# Tuning a minibinder against 2-C-methyl-D-erythritol 2,4-cyclodiphosphate synthase

An asparagine stands out at this site, a polar amide sharing a target helix with alanine, leucine, valine and histidine. The target is 2-C-methyl-D-erythritol 2,4-cyclodiphosphate synthase from Gammaproteobacteria, and the binder has 87 residues. All structures and binding effects here are computed, so experiments could tell a different story.

Target sequence: MIRIGHGYDCHRLIDGDRLILGGVEIPFHKKFQAHSDGDVVLHAVIDALLGAAGLGDIGKYFPDNDPRYENASSMGLLSATYQMLKKKKLKVINLDITIIAETPKLAAHKLAMQVNIAHALQMDIQFVNVKAKTNEGMDAIGEGEGIAVHAVVLLCIPIATEFS

Starting binder: QRRSAQALLEVVLEALREGGDDEAAESLAANFRSRGLVDLDPSFRESLIRIIELEIRDEALRERLIRRLRAVPEADLPPSARRQARQ

The two are predicted to dock like this:
């Protein structure tokens, strides 16, 4: 059985000294306005995975004010989501990610993002794809006020015969 | 374990620099330092081989680098990669 999921997230940029995107630390003169690391890539991926699993959205499981996750990184939240999928015997087939940002340029960081995500989801890296584009100067994202991400995922339930 | 992961990482970083992608090499190196990916199982070597296959277009260079990645001794790999000796 095949399942599709879509996830979306965006975060505002404020003055700072780095971004964390797809688990990659990128030196920059801004940071996300967030209580966590604000990793909008991983948040969109988590949202897509939960959607494909029929489990709702990221806010249901990882509310901003939940003390269980106060010091958790977004990579930690992704790993926790993967454990939920494993318990349901769901396998990740592939993942396609679109990052919408005017700055910084992300081309040099895509491979490291793919490595981090593939590792966390126990996937071959060739099935994790990262795309980056601007919003062409349009709207708040195009004015450089934030970064937005879409993620699309396919899951399956592998057929297995188990006899003791 | 850090030593075996560092050896594999150096092969990939060399490949990226030889391909003229110094910024990607620096990002990947910083990412490995930050993430501490030393506890990767057999997929760690395979992940690095996939990186070479995706990023290096020169076939002779790609083949040479993949041979170097496969030549890293299993005793130097993370513990999960040494789960079973294969003869």
């Amino acid at each position: 059985m095949i399942r599709i999921g879509h996830g979306y997230d965006c975060h505002r940029l404020i003055d700072g000294d780095r971004l964390i995107l797809g688990g990659v630390e990128i030196p920059f003169h801004k940071k996300f306005q967030a209580h966590s690391d604000g990793d909008v890539v991983l948040h969109a991926v988590i949202d897509a995975l939960l959607g494909a699993a029929g489990l709702g959205d990221i806010g249901k499981y990882f509310p901003d004010n939940d003390p269980r996750y106060e010091n958790a990184s977004s990579m930690g939240l992704l790993s926790a989501t993967y454990q939920m999928l494993k318990k349901k015997k769901l396998k990740v087939i592939n993942l396609d990610i679109t990052i919408i940002a005017e700055t910084p340029k992300l081309a040099a960081h895509k491979l490291a993002m793919q490595v981090n995500i593939a590792h966390a989801l126990q996937m071959d890296i060739q099935f994790v794809n990262v795309k980056a584009k601007t919003n062409e100067g349009m709207d708040a994202i195009g004015e450089g006020e934030g970064i937005a991400v879409h993620a699309v995922v396919l899951l399956c339930i592998p057929i297995a015969t188990e006899f003791s | 374990q850090r030593r075996s992961a560092q050896a594999l990482l150096e092969v990939v970083l060399e490949a990226l620099r030889e391909g003229g992608d110094d910024e990607a090499a620096e990002s990947l190196a910083a990412n490995f330092r930050s993430r501490g990916l030393v506890d990767l199982d057999p997929s760690f070597r395979e992940s690095l081989i996939r990186i070479i296959e995706l990023e290096i277009r020169d076939e002779a260079l790609r083949e040479r680098l993949i041979r170097r990645l496969r030549a890293v001794p299993e005793a130097d790999l993370p513990p999960s990669a040494r789960r079973q000796a294969r003869q």

The starting binder has no reliably predicted placement on the target. Each mutant is built on the template, meaning the best design so far, and every substitution is in the binder.

## 1. N31H

Engineered into the template, N31H is predicted to loosen binding. An imidazole replaces a small amide on helix 2, but neither design docks convincingly, so contacts can't explain the loss.

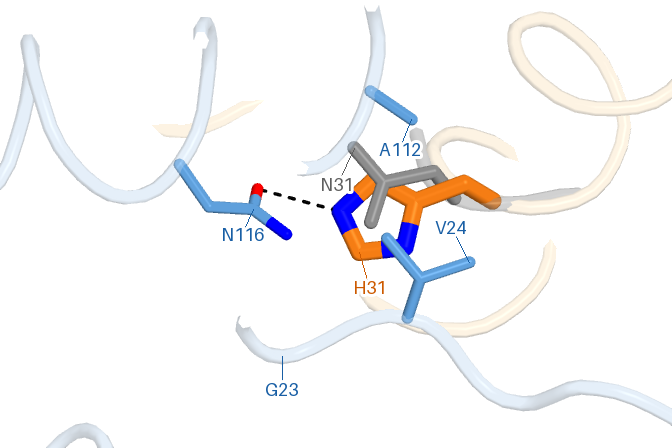
N31H, with the old side chain gray, the new one orange, and target G23, V24, A112 and N116 blue. These views use one predicted model apiece and draw its polar contacts as dashes; the description keeps to bonds found in a majority of the models.

## 2. S27F

In silico, the S27F mutant's affinity declines relative to the template. A small hydroxyl on helix 2 gives way to a bulky aromatic ring. The pose remains uncertain, and so does the cause.

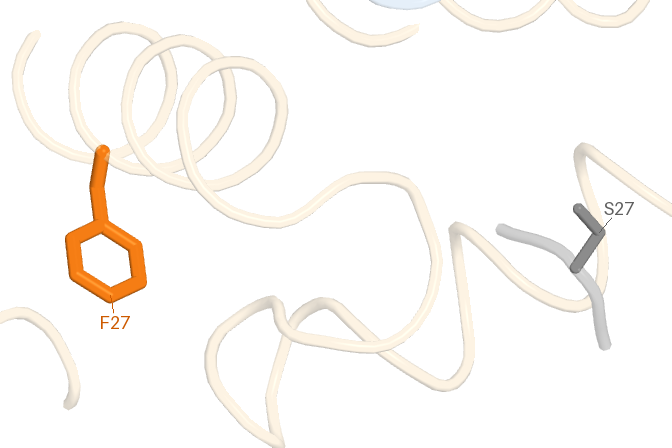
S27F, with the old binder laid onto the new pose and no target residue close enough to draw.

## 3. E23D and R35E

For E23D with R35E, we'd expect weaker binding than the template's. Helix 2 has one acid shortened and one positive charge reversed. There is no dependable pose to interpret, and either change could be responsible.

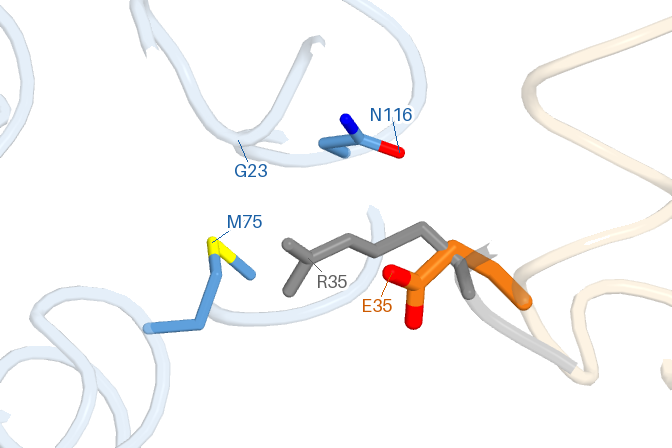
R35E with target G23, M75 and N116.

## 4. L28T and L40F

Together, L28T and L40F loosen predicted binding. Threonine makes helix 2 less hydrophobic, while phenylalanine adds bulk to a loop. Docking is still too uncertain to supply a reason, and the starting binder remains the template.

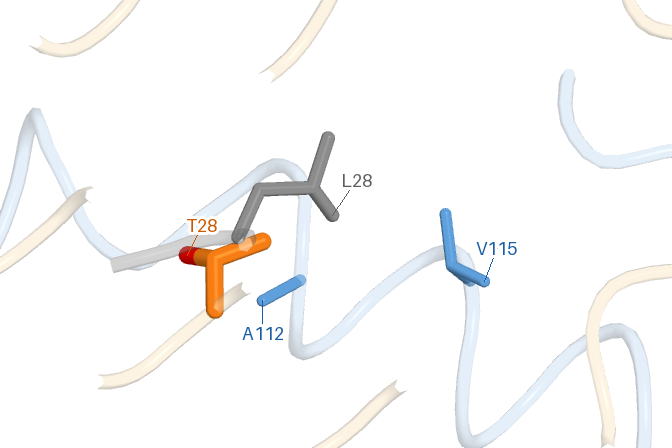
L28T with target A112 and V115.

## 5. A24T and S43T

In silico, affinity with A24T and S43T improves over the template, and the binder now takes a defined pose. T24 on helix 2 rests against target L111, while T43 on helix 3 makes no lasting contact. Threonine's extra reach toward the leucine plausibly helps, though this pair doesn't isolate it. Both substitutions carry forward.

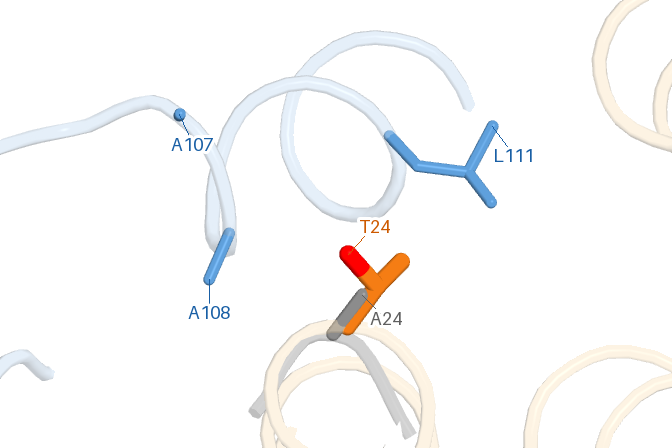
A24T with target A107, A108 and L111.

## 6. V12I and T24A

For V12I with T24A, we'd expect binding to be weaker than the template's. The threonine that met target L111 is gone, and the pose becomes unreliable again. That fits a role for T24, although V12, with no steady target contact, could matter to how helix 1 folds in.

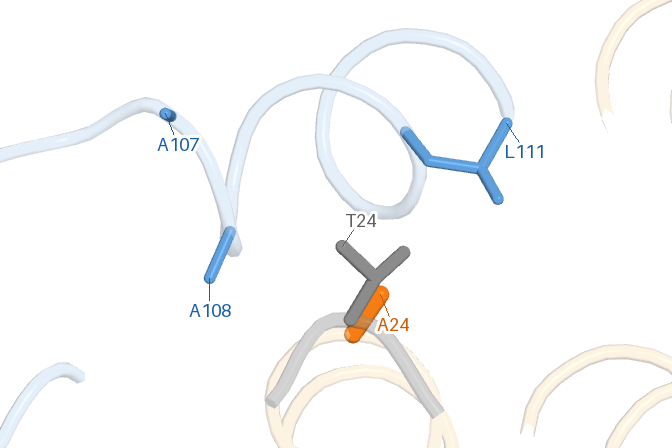
T24A with target A107, A108 and L111.

## 7. F32M and L54F

Built into the template, F32M and L54F loosen modelled binding. M32 settles against target V115, which F32 only grazed. On helix 3, however, F54 loses leucine's contact with target Q126, and binder R50 stops packing against target D124. Those losses may outweigh the gain.

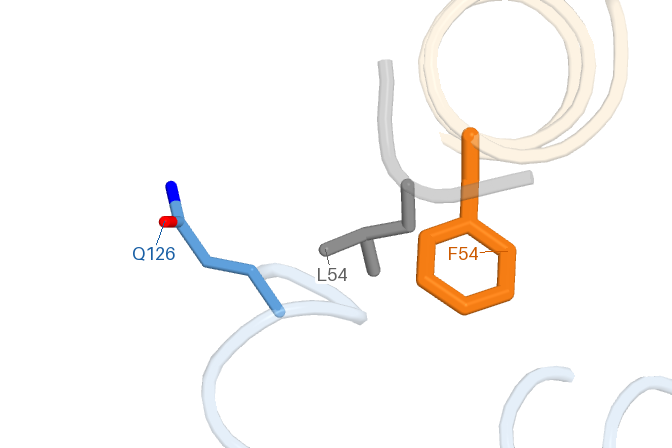
L54F with target Q126.

## 8. S34R and L48M

With S34R and L48M, computed affinity improves over the template. S34 had no steady partner, whereas R34 reaches from helix 2 to lie against target E25 and form a salt bridge. Position 48 stays out of contact, and binder R50 loses its packing against target D124 here too. The new charge pair is the likelier explanation, though M48 may contribute indirectly. Both join the template.

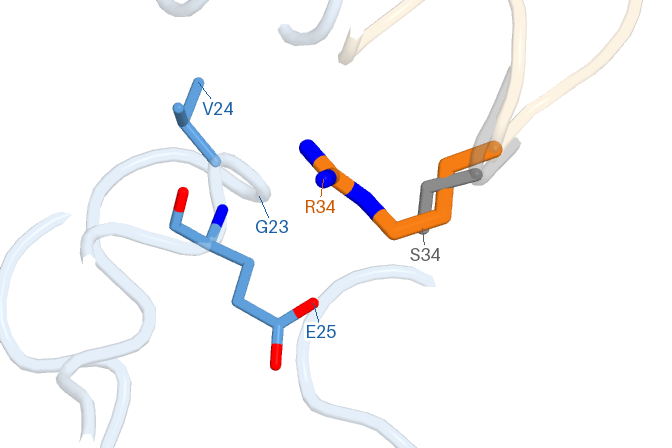
S34R with target G23, V24 and E25.

## 9. F44Y

For F44Y, we'd expect weaker binding than the template's. F44 on helix 3 nestles against target V115 and I125. Tyrosine keeps neither contact, and binder R35 also loses its packing against target N116. The added hydroxyl probably suits this greasy patch poorly, since burying it without a hydrogen-bond partner is costly.

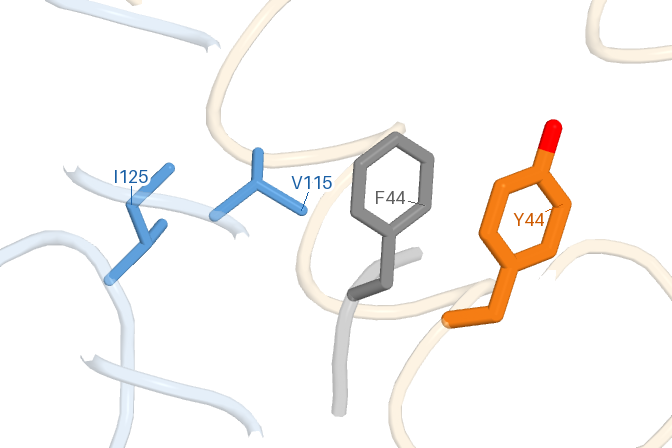
F44Y with target V115 and I125.

## 10. L16I

Engineered into the template, L16I is predicted to preserve binding. Either isomer only brushes target L111 from helix 1, so moving the branch point seems to matter little. The template keeps L16.

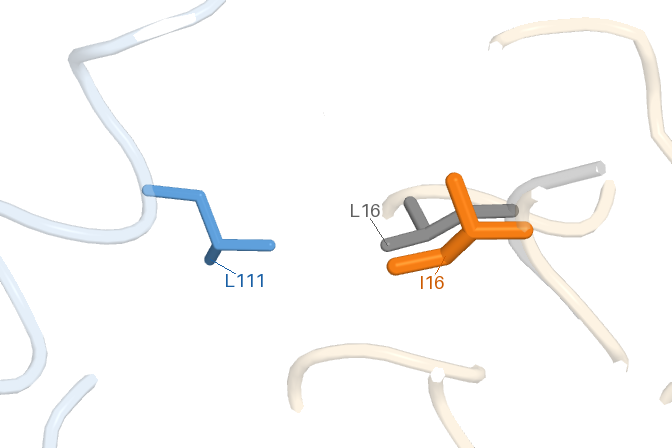
L16I with target L111.

## 11. N31D and S47R

In silico, affinity with N31D and S47R falls far below the template's. N31 sat against target A112 and hydrogen-bonded to target N116. S47, on helix 3, hydrogen-bonded to target D124 and the backbone of I125, while also lying against I125. The mutant has no credible pose. Burying an acid at 31 or crowding an arginine into 47 could each explain that.

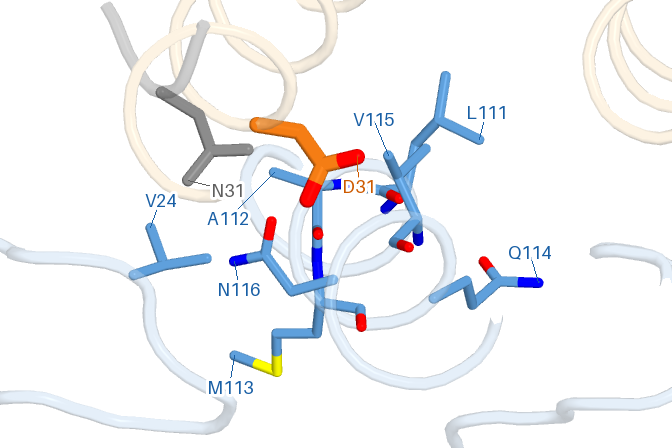
N31D laid onto the earlier design's pose, with target residues including L111, A112, V115 and N116.

## 12. D39Q and D41T

For D39Q with D41T, we'd expect binding on par with the template's. Both loop positions let go of target H119, which D39 hydrogen-bonded to and leaned on, and D41 skimmed. Meanwhile, binder R35 gains contact with target M75, and binder I51 with target I125. The loop contacts may be dispensable, or the gains may offset them. Neither substitution is kept.

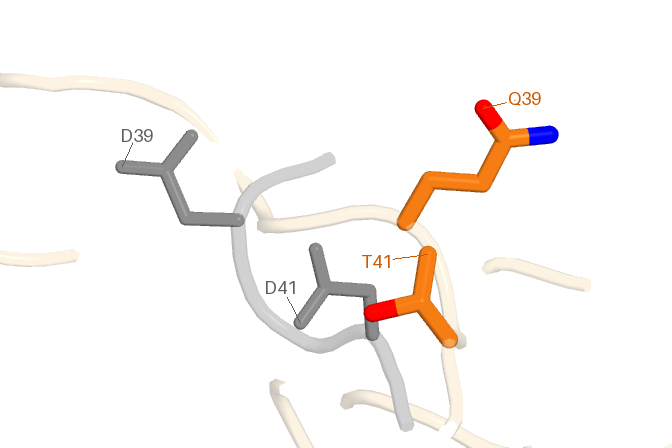
D39Q and D41T, with the old binder laid onto the new pose and no target residue close enough to draw.

## 13. N31L

On its own, N31L sharply loosens predicted binding. Asparagine's fit against target A112 and hydrogen bond to target N116 give way to an undefined pose. Leucine is similar in size but its side chain can't hydrogen-bond, which suggests that the amide matters here. The earlier histidine and aspartate mutants also fit a specific preference for asparagine.

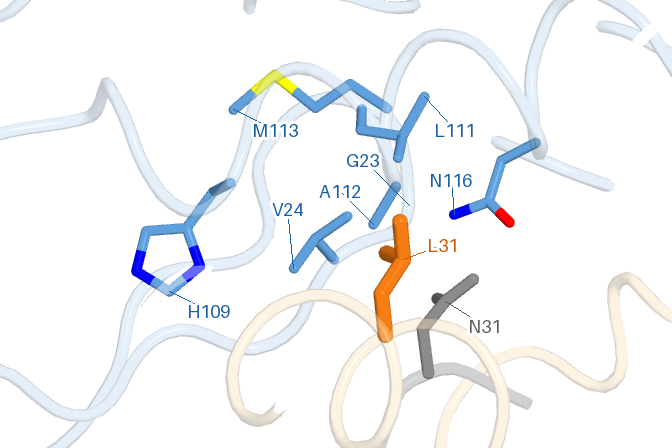
N31L laid onto the earlier design's pose, with target residues including V24, H109, A112 and N116.

## 14. T24A and L28V

With T24A and L28V, computed affinity declines steeply relative to the template. Position 24 leaves target L111 and just grazes target A108, while position 28 shifts from target A112 to L111. Shortening both side chains may disturb how helix 2 sits, and valine also favors helices less than leucine. Their separate effects are unresolved.

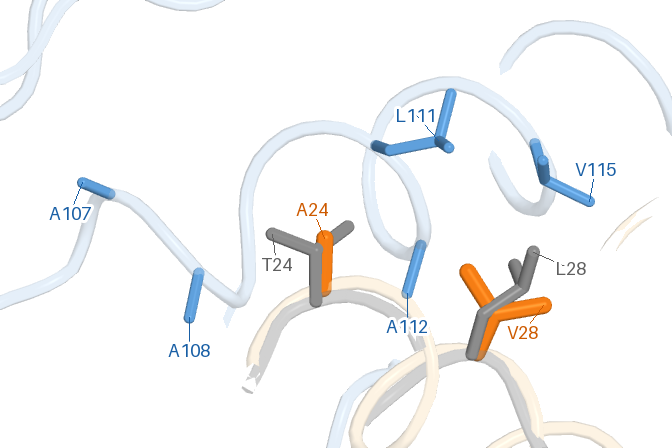
L28V and T24A with target A107, A108, L111, A112 and V115.

## 15. R34F and R50M

For R34F with R50M, we'd expect weaker binding than the template's. F34 lies against target I20 and E25, and M50 on helix 3 keeps target Q126 and adds I125. Both salt bridges vanish, however: R34's to target E25 and R50's to target D124. Binder R35, D41 and I51 gain packing against target M75, H119 and I125 respectively, but that apparently can't replace the charge pairing.

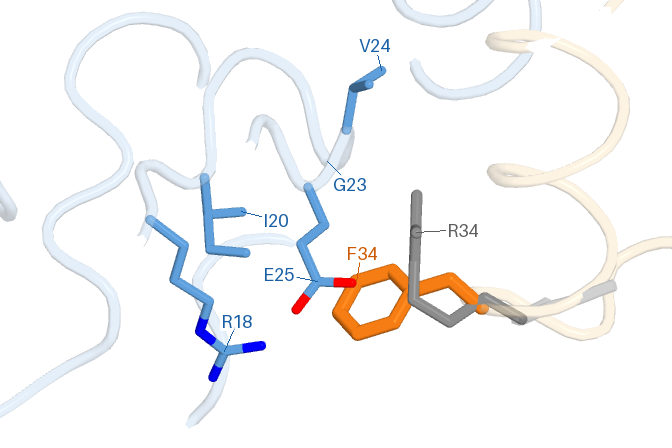
R34F with target R18, I20, G23, V24 and E25.

## 16. G19Q

Engineered into the template, G19Q is predicted to tighten binding. Neither residue holds a target contact, yet binder R50 regains its packing against target D124 and binder I51 meets target I125. Replacing flexible glycine may steady helix 1 and help seat helix 3 indirectly. This mutant becomes the template.

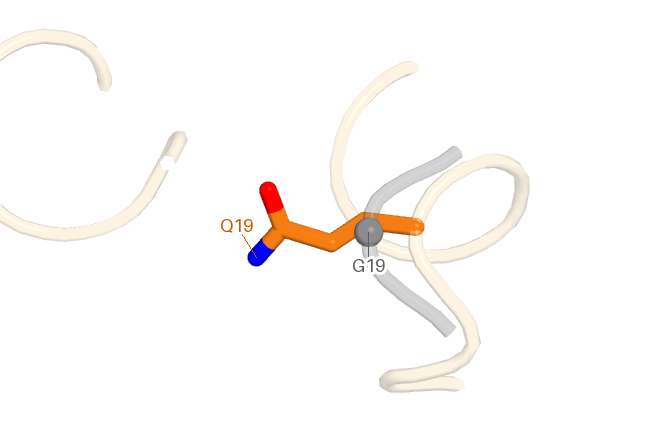
G19Q, with no target residue close enough to draw.

## 17. S27Q and R35Y

In silico, affinity with S27Q and R35Y drops far below the template's. Q27 retains serine's hydrogen bond and packing with target H109, adding contact with target V24 and a hydrogen bond to the E25 backbone. Y35 lies against target G23, M75 and N116, but trades arginine's hydrogen bond to N116 for one to the G23 backbone.

Elsewhere, binder E23 and L37 pick up target A108 and H119 respectively, while binder L28 loses target A112. The contacts don't readily explain so large a drop, though the new side chains may pull helix 2 away from its central partners.

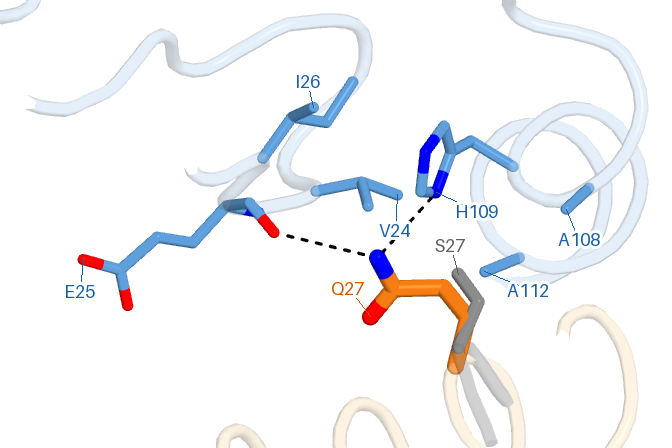
S27Q with target V24, E25, I26, A108, H109 and A112.

## The best design and what the target wants

The best design is mutant 16, carrying G19Q, A24T, S34R, S43T and L48M. It is predicted to bind far better than the start, with a confidently modelled interface.

Final binder: QRRSAQALLEVVLEALREQGDDETAESLAANFRRRGLVDLDPTFRESMIRIIELEIRDEALRERLIRRLRAVPEADLPPSARRQARQ

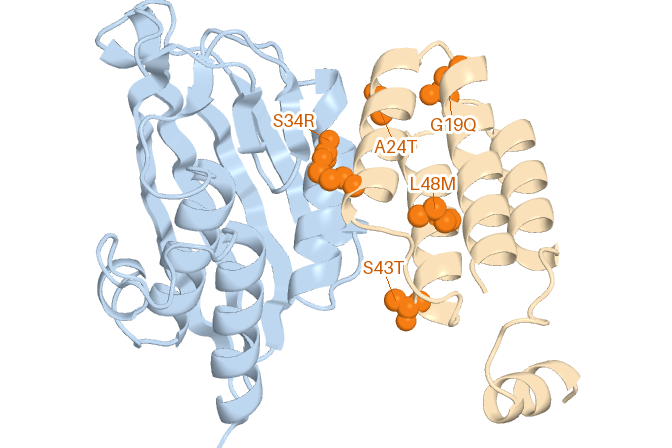
The final complex, with the target pale blue, the binder pale orange, and side chains that differ from the start as orange spheres.

The predictions favor binder helix 2 fitted closely against the target helix. The clearest preference is asparagine at 31, facing target A112 and N116. Around it, binder T24, L28 and F32 supply nonpolar contact with target L111, A112 and V115 respectively, while small S27 and long R35 hydrogen-bond to target H109 and N116.

Arginines at 34 and 50 are favored opposite target E25 and D124. On helix 3, I51, L54 and E55 between them cover target L111, I125 and Q126. Binder F44 and S47 look worth keeping, although their earlier contacts aren't evident in the final model, and glutamine is preferred to glycine at 19.

The predictions argue against replacing N31 or adding a hydroxyl to F44. With less certainty, since these substitutions came in pairs, they also disfavor shrinking 24 and 28, making 34 and 50 hydrophobic, and combining a larger residue at 27 with an aromatic at 35.